Client: The target is an EthD family reductase from Erythrobacteraceae.

Target sequence: MYRLINLYPTPDDPEEFKRYFVEVHLPLGANVPGAIRRGYAFAPDIQINGDIDCFCVFEADYESKEALLAALATPEAAAAGADVPNYSPKPARSLLYELTEI

Starting antibody Fv: VH: EVQLVESGGGLVKPGGSLRLSCAASGFEFSYAPMNWVRQAPGKGLEWVGRIKSKKYRQPTDYAAPVKGRFTISRDDSKNTLYLQMNSLKSEDTAVYYCTTLFWAFIIWEPHAYWGQGTLVTVSS VL: QSVLTQPPSVSGAPGQRVTISCTGSSSNIDGGDNVYWYQQLPGTAPKLIIYGNNMQPSGVPDRFSASKSGPSASLAITGLQAEDEADYYCQSIDEGTGIHLVFGTGTKVTVL

Predicted structure:
């Protein structure tokens, strides 16, 4: 399984970020094919060992690295990418990795 | 291929008005925020203002020197960005560019697209 | 409106290394906002050559590199070539009175 995580920094307008992300961006991102699951959280409320600037976490799982990279190359992903600066003027930090289960 | 083409520049007297257009093609215009940037002759780049997706609550913002005089709008059905310039001053003389910067999801590489610009001259 | 400070000009001989500084403030670069670099050839629109402080878009030569530290960013051009003669601008986001684009004052690179 291959995982995508986006960490969004604190936006200029937190209330509008939340509204726009849920009402506009997530439906647009749902058109991107191949995700096994998607999830998000706002303002993670517990941080251990740091002051992480993270207002929103988005997660998606894919069957493989190839499936994730193929999804990111679609027109649907391009449309979702074009939308990001509307609600998050600073770019997200993204981690893409193979998840090894124990 | 992505293209941005500005038009509507010309000579105008101080206090006059002018409307610039930017025709966009080759990308998802309606989802992308768009900017106007100007460059006075022999000078640097200066941000004029921005319009986000129309679905954003307050989609427009402007640089202080143009606030209240300039209005940015977009027609997503025509893939066209507009700049309405009123109460023009000699310091508004510049080449005006439309531009956009957005992230393709593939490896988060940004794409920056610029038109070739249209010249506005404000002179008596 | 905020501006990022760049030297007006730098010069070098073919094959040499030149660097261009870009200095901001706590409302932009020193506040953690990313830096972008543009090349503007005479009579043309700007072209993105560096994003995300130090990343190259596809098709930009490896001889262009950049870094950021505190309030300052730097663009380096190694193996200087005649076609590198252009104006160079840094750009960031200024959070002072809203989220606005802010550009550097520009640097002319001359190849001797």
């Amino acid at each position: 399984m291959y995982r995508l995580i986006n960490l969004y920094p604190t936006p200029d307008d937190p209330e509008e970020f939340k509204r726009y992300f849920v009402e506009v961006h997530l439906p647009l991102g749902a058109n991107v094919p191949g995700a096994i699951r998607r999830g998000y959280a706002f303002a993670p409320d517990i941080q251990i060992n740091g002051d992480i600037d993270c207002f929103c976490v988005f997660e998606a799982d894919y069957e493989s690295k190839e499936a994730l990279l193929a999804a990111l190359a679609t027109p649907e992903a391009a449309a979702a990418g074009a939308d990001v600066p509307n609600y998050s003027p600073k770019p997200a930090r993204s981690l893409l990795y193979e998840l090894t289960e124990i | 291929e992505v293209q941005l083409v500005e038009s509507g520049g010309g000579l105008v007297k101080p206090g006059g008005s002018l409307r610039l257009s930017c025709a966009a093609s080759g990308f998802e215009f309606s989802y992308a925020p768009m900017n106007w940037v100007r460059q006075a002759p022999g000078k640097g780049l200066e941000w004029v203002g921005r319009i986000k997706s129309k679905k954003y609550r307050q989609p427009t913002d402007y640089a202080a020197p143009v606030k209240g005089r300039f209005t940015i709008s977009r027609d997503d059905s025509k893939n066209t960005l507009y700049l309405q310039m009123n109460s023009l001053k000699s310091e508004d003389t510049a080449v005006y560019y439309c531009t956009t910067l957005f992230w393709a999801f593939i490896i988060w590489e940004p794409h920056a697209y610029w038109g070739q610009g249209t010249l506005v001259t404000v002179s008596s | 409106q905020s501006v990022l400070t760049q030297p007006p000009s730098v010069s070098g001989a073919p094959g040499q290394r030149v660097t261009i500084s870009c200095t901001g403030s706590s409302s932009n670069i020193d506040g953690g906002d990313n830096v972008y670099w543009y090349q503007q050839l005479p009579g043309t629109a700007p072209k993105l050559i560096i994003y995300g402080n130090n990343m190259q878009p596809s098709g930009v030569p490896d001889r262009f590199s950049a870094s950021k530290s505190g309030p300052s960013a730097s663009l380096a051009i190694t193996g200087l070539q005649a076609e590198d003669e252009a104006d160079y601008y840094c750009q960031s986001i200024d959070e002072g009175t809203g989220i606005h684009l802010v550009f550097g004052t520009g640097t002319k690179v001359t190849v001797l």

Consultant: Every structure and binding outcome discussed here is a computer prediction, not a measurement.

Client: Numbering each chain sequentially, with H: for heavy, L: for light and no prefix for the target, what do H:Y31E and H:A32E do in CDR-H1?

Consultant: H:Y31 rests against L28 and A79 and makes a backbone hydrogen bond to N86, while H:A32 grazes A82 and N86. Computed binding drops sharply. No reliable pose emerges, possibly because two carboxylates suit this largely nonpolar patch poorly.

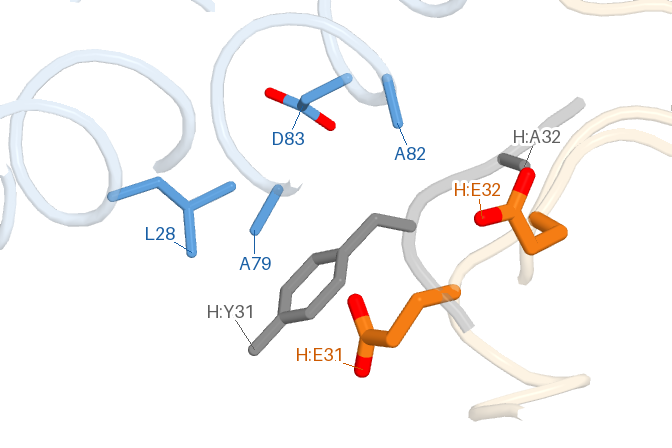
H:Y31E and H:A32E near L28, A79, A82 and D83, with old side chains gray, new ones orange and target residues blue. Here and below, any dashes link polar atoms that lie close in one sampled model; some don't hold up in repeat predictions, and the text doesn't count them.

Client: What about H:Y56Q in CDR-H2 with H:I106M in CDR-H3?

Consultant: H:Y56 nestles among E16, Y20, N86 and Y87; H:I106 has no consistent partner. This candidate scores far below the starting design. Its placement is uncertain, and losing the well-surrounded tyrosine is the likelier cause.

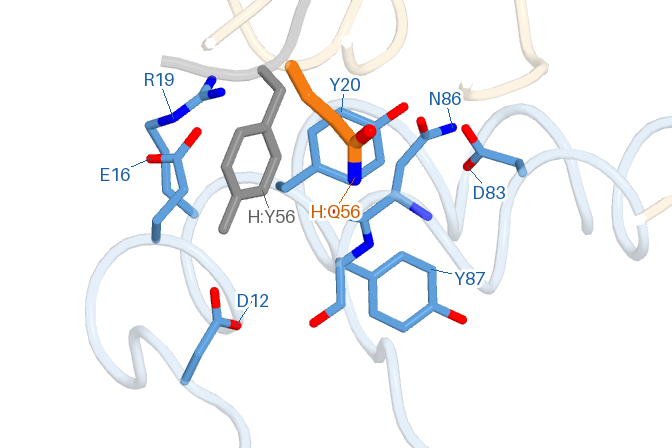
H:Y56Q overlaid on the earlier pose, near E16, Y20, N86 and Y87.

Client: And H:K55L with H:F105W, in those same loops?

Consultant: H:K55 touches V24 and makes a backbone hydrogen bond to R19, and H:F105 meets L72. Computed binding goes up, making this the working design. Leucine keeps V24 without the R19 bond, and tryptophan reaches V84. Better nonpolar packing from either replacement may outweigh the losses, which include the H:R57 salt bridge to D13.

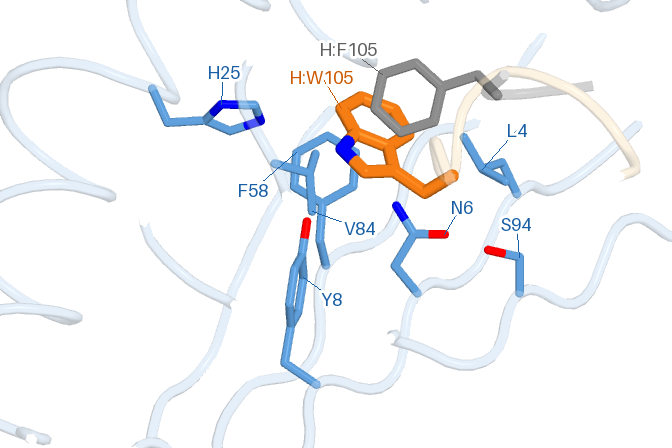
H:F105W near L4, N6, F58 and V84, with the old binder overlaid on the new pose.

Client: How do H:E28L in CDR-H1 and H:L55I fare?

Consultant: H:E28 lies against helix residues A78 and A79, and H:L55 against V24. The pair scores far below the working design. There is no dependable pose to explain why, though isoleucine's branching near the backbone could strain CDR-H2.

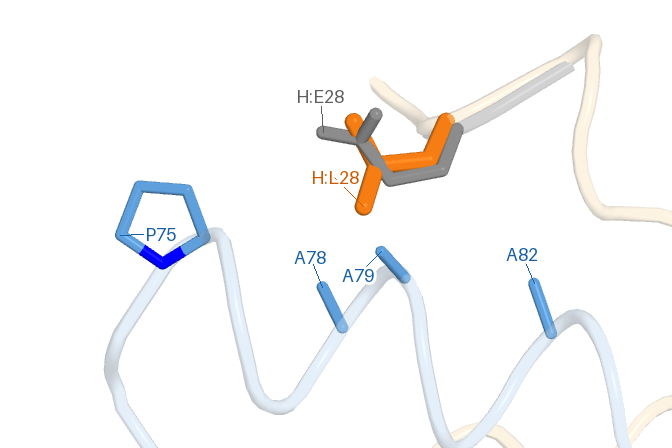
H:E28L overlaid on the earlier pose, beside A78 and A79.

Client: What does H:F102W do alone in CDR-H3?

Consultant: H:F102 contacts A82. Computed binding is about unchanged, so phenylalanine stays. The larger ring adds P85 while H:E28 loses A79, perhaps an even trade.

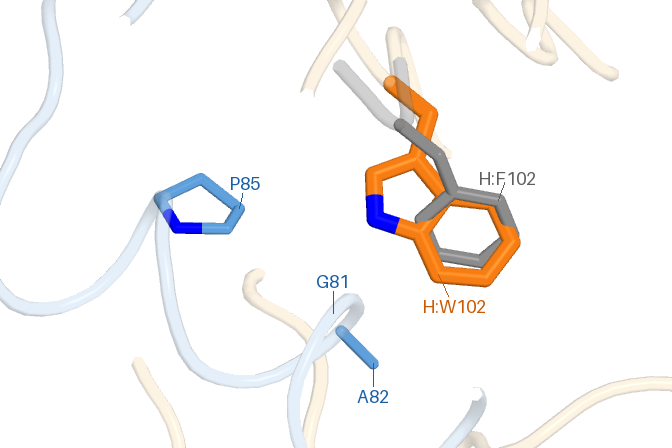
H:F102W beside G81, A82 and P85.

Client: And H:E28P alone?

Consultant: The glutamate sits against A78 and A79. This candidate scores above the working design and takes its place. Proline keeps both alanines, and H:W103 gains A82 while losing P91. A compact, uncharged ring plausibly suits these small side chains and may steady the loop.

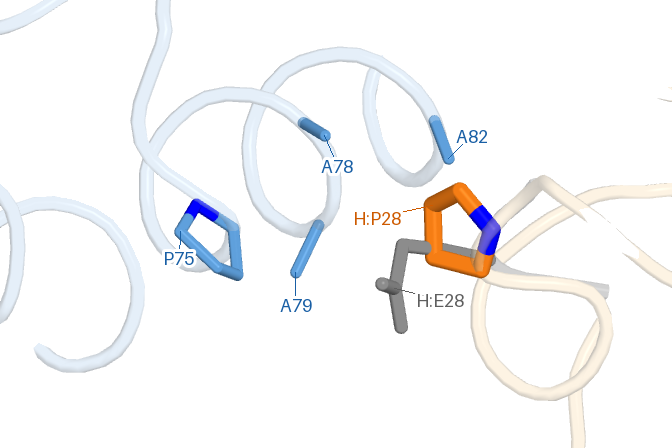
H:E28P beside P75, A78, A79 and A82.

Client: What happens with H:Y56R plus L:N34R in CDR-L1?

Consultant: H:Y56 now contacts Y20, N86 and Y87, and L:N34 brushes P91 and R93. Computed binding goes down steeply. H:R56 keeps Y20 and bonds to the N86 backbone, but loses Y87, and H:K52 and H:S53 each lose a hydrogen bond to N86. L:R34 sits near the similarly positive R93. Either disturbance could be responsible.

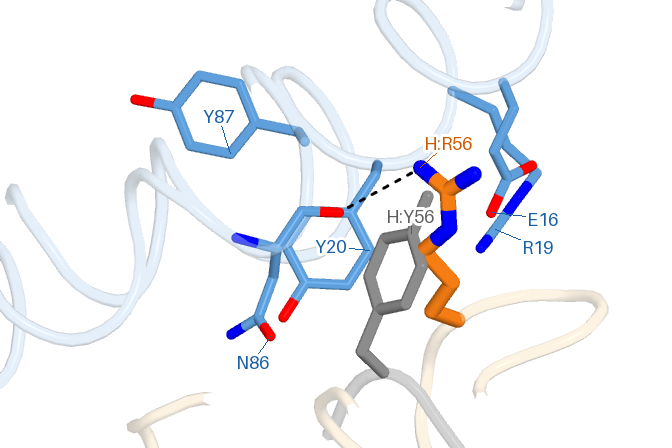
H:Y56R among E16, Y20, N86 and Y87.

Client: How about H:I106V and H:I107L in CDR-H3?

Consultant: H:I106 touches L72, while H:I107 makes no lasting contact. The candidate scores about level with the working design and is not kept. Valine adds L96 and leucine reaches L69, L72 and A73, but H:W103 loses P85. Extra contacts need not mean stronger predicted binding.

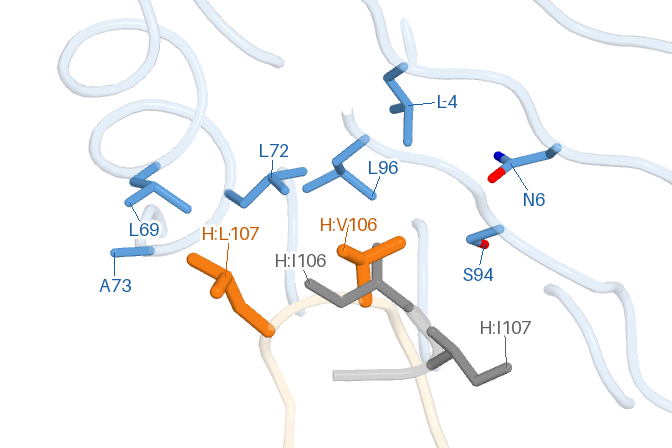
H:I106V and H:I107L near L69, L72, A73 and L96.

Client: What follows from H:K52H in CDR-H2 with H:W105M?

Consultant: H:K52 leans on N86 and hydrogen-bonds to its backbone; H:W105 now lies against L72 and G81. A large fall in computed binding follows, with no trustworthy pose. Histidine may lack lysine's reach, or methionine may fill less space than tryptophan.

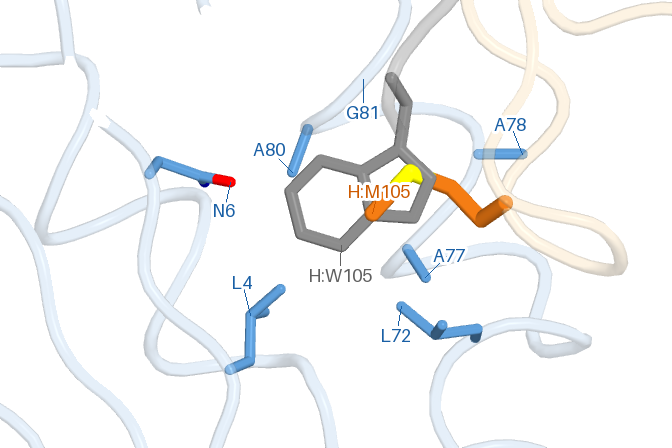
H:W105M overlaid on the earlier pose, near L72 and G81.

Client: What does H:F102W do now that H:P28 is present?

Consultant: Here H:F102 has no regular partner. Computed binding again holds steady, and the replacement is left out. Tryptophan reaches P85 and P89, but the added bulk seems to offer little.

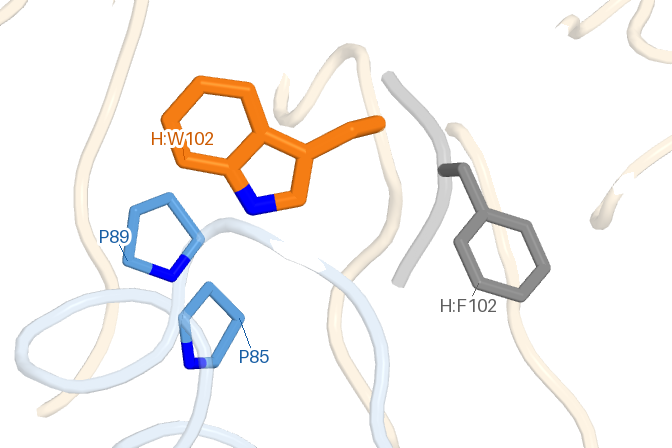
H:F102W beside P85 and P89.

Client: And H:Y56F with H:W103Y in CDR-H3?

Consultant: H:Y56 meets Y20, N86 and Y87, while H:W103 covers G81, A82 and P85. The result is far below the working design. Phenylalanine trades Y87 for E16, and H:Y103 retains only P85. The missing hydroxyl at H:56 or the smaller ring at H:103 could matter; staying aromatic at both is not enough.

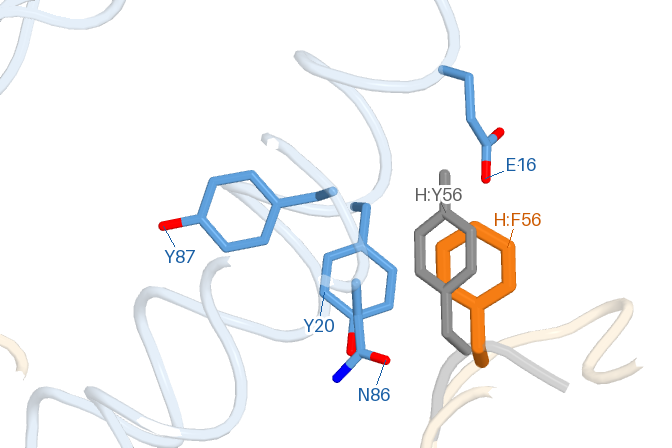
H:Y56F among E16, Y20, N86 and Y87.

Client: What about L:M55E in CDR-L2?

Consultant: L:M55 has no persistent contact with the target. Computed binding hardly moves, so methionine remains. Glutamate finds no steady partner either, which probably explains the indifference.

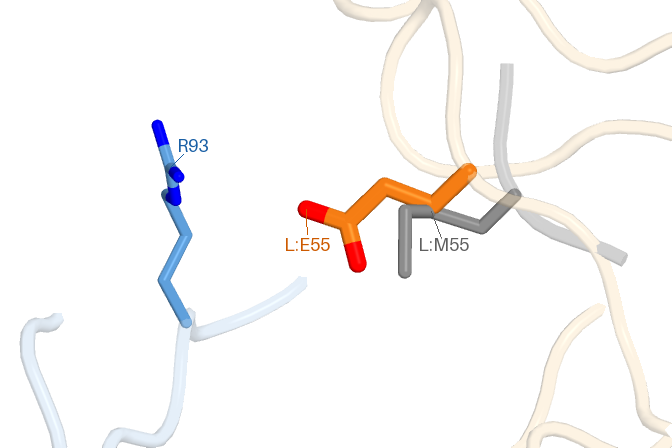
L:M55E shown with R93.

Client: How do H:P33L in CDR-H1 and H:Y56N fare?

Consultant: H:P33 rests on P85 and N86, and H:Y56 on Y20, N86 and Y87. Together they send computed binding far down. Leucine keeps proline's partners. Asparagine, like arginine earlier, bonds to the N86 backbone and loses Y87, while H:S53 loses a bond to N86. That repetition casts suspicion on the tyrosine replacement without isolating it.

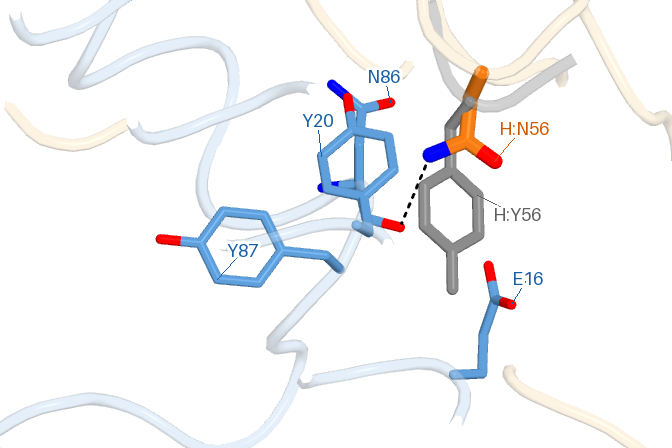
H:Y56N among E16, Y20, N86 and Y87.

Client: What of H:S53I in CDR-H2 with H:I106T?

Consultant: H:S53 hydrogen-bonds to N86 through backbone and side chain, and H:I106 touches L72. This candidate scores far below the working design and has no convincing pose. Isoleucine lacks serine's hydroxyl and may crowd N86, though a polar threonine beside L72 could also hurt.

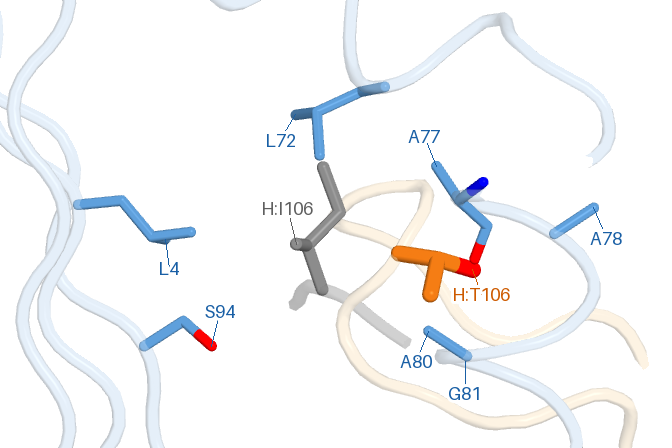
H:I106T overlaid on the earlier pose, near L4, L72 and G81.

Client: And H:P33V with L:N34E?

Consultant: H:P33 contacts P85 and N86, while L:N34 only skims P91 and R93. Computed binding rises, and both replacements enter the working design. Each keeps its predecessor's contacts, and L:Y36 gains P91. Glutamate may complement R93, although no salt bridge appears, or valine may let its loop settle better. The contacts do not decide between them.

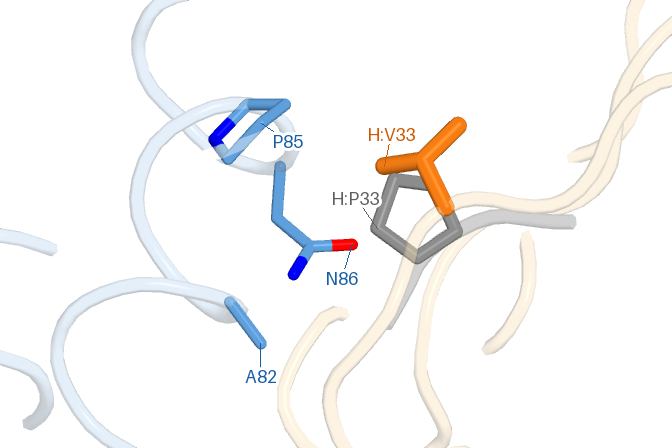
H:P33V beside A82, P85 and N86.

Client: Which design comes out best overall?

Consultant: The one carrying H:E28P, H:P33V, H:K55L, H:F105W and L:N34E. Its computed binding is far above the start, with a confidently predicted interface.

Final sequence: VH: EVQLVESGGGLVKPGGSLRLSCAASGFPFSYAVMNWVRQAPGKGLEWVGRIKSKLYRQPTDYAAPVKGRFTISRDDSKNTLYLQMNSLKSEDTAVYYCTTLFWAWIIWEPHAYWGQGTLVTVSS VL: QSVLTQPPSVSGAPGQRVTISCTGSSSNIDGGDEVYWYQQLPGTAPKLIIYGNNMQPSGVPDRFSASKSGPSASLAITGLQAEDEADYYCQSIDEGTGIHLVFGTGTKVTVL

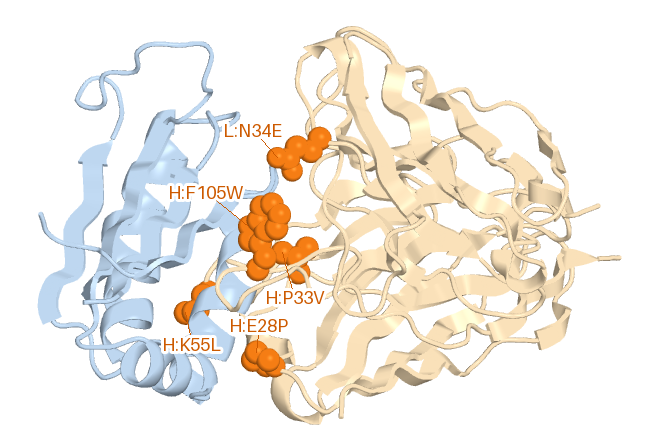
The final complex, with the target pale blue, the binder pale orange and side chains that differ from the start as orange spheres.

Client: So what does this target want from a binder?

Consultant: The predictions favor hydrogen bonds to N86 from H:K52, H:S53 and the H:Y31 backbone, with tyrosine at H:56 against Y20 and Y87. Around that center they favor nonpolar packing: proline at H:28 on A78 and A79, H:Y31 on L28, valine at H:33 on P85, leucine at H:55 on V24, and tryptophan at H:103 over G81 and A82. Tryptophan at H:105 belongs to an improving pair, though it has no steady contact in the final model. Only H:E28P shows a benefit on its own.

At the edges, the favored design pairs H:R57 with E16 and L:E95 with K90, and has a negative rather than positive residue near R93. The predictions discourage acidic residues at H:31 and H:32 together, and disturbing the side chains around N86. Every candidate replacing H:Y56 loses heavily in computed binding, although each also carries a second replacement. Extra bulk at H:102 or a negative charge at L:55 brings no predicted gain.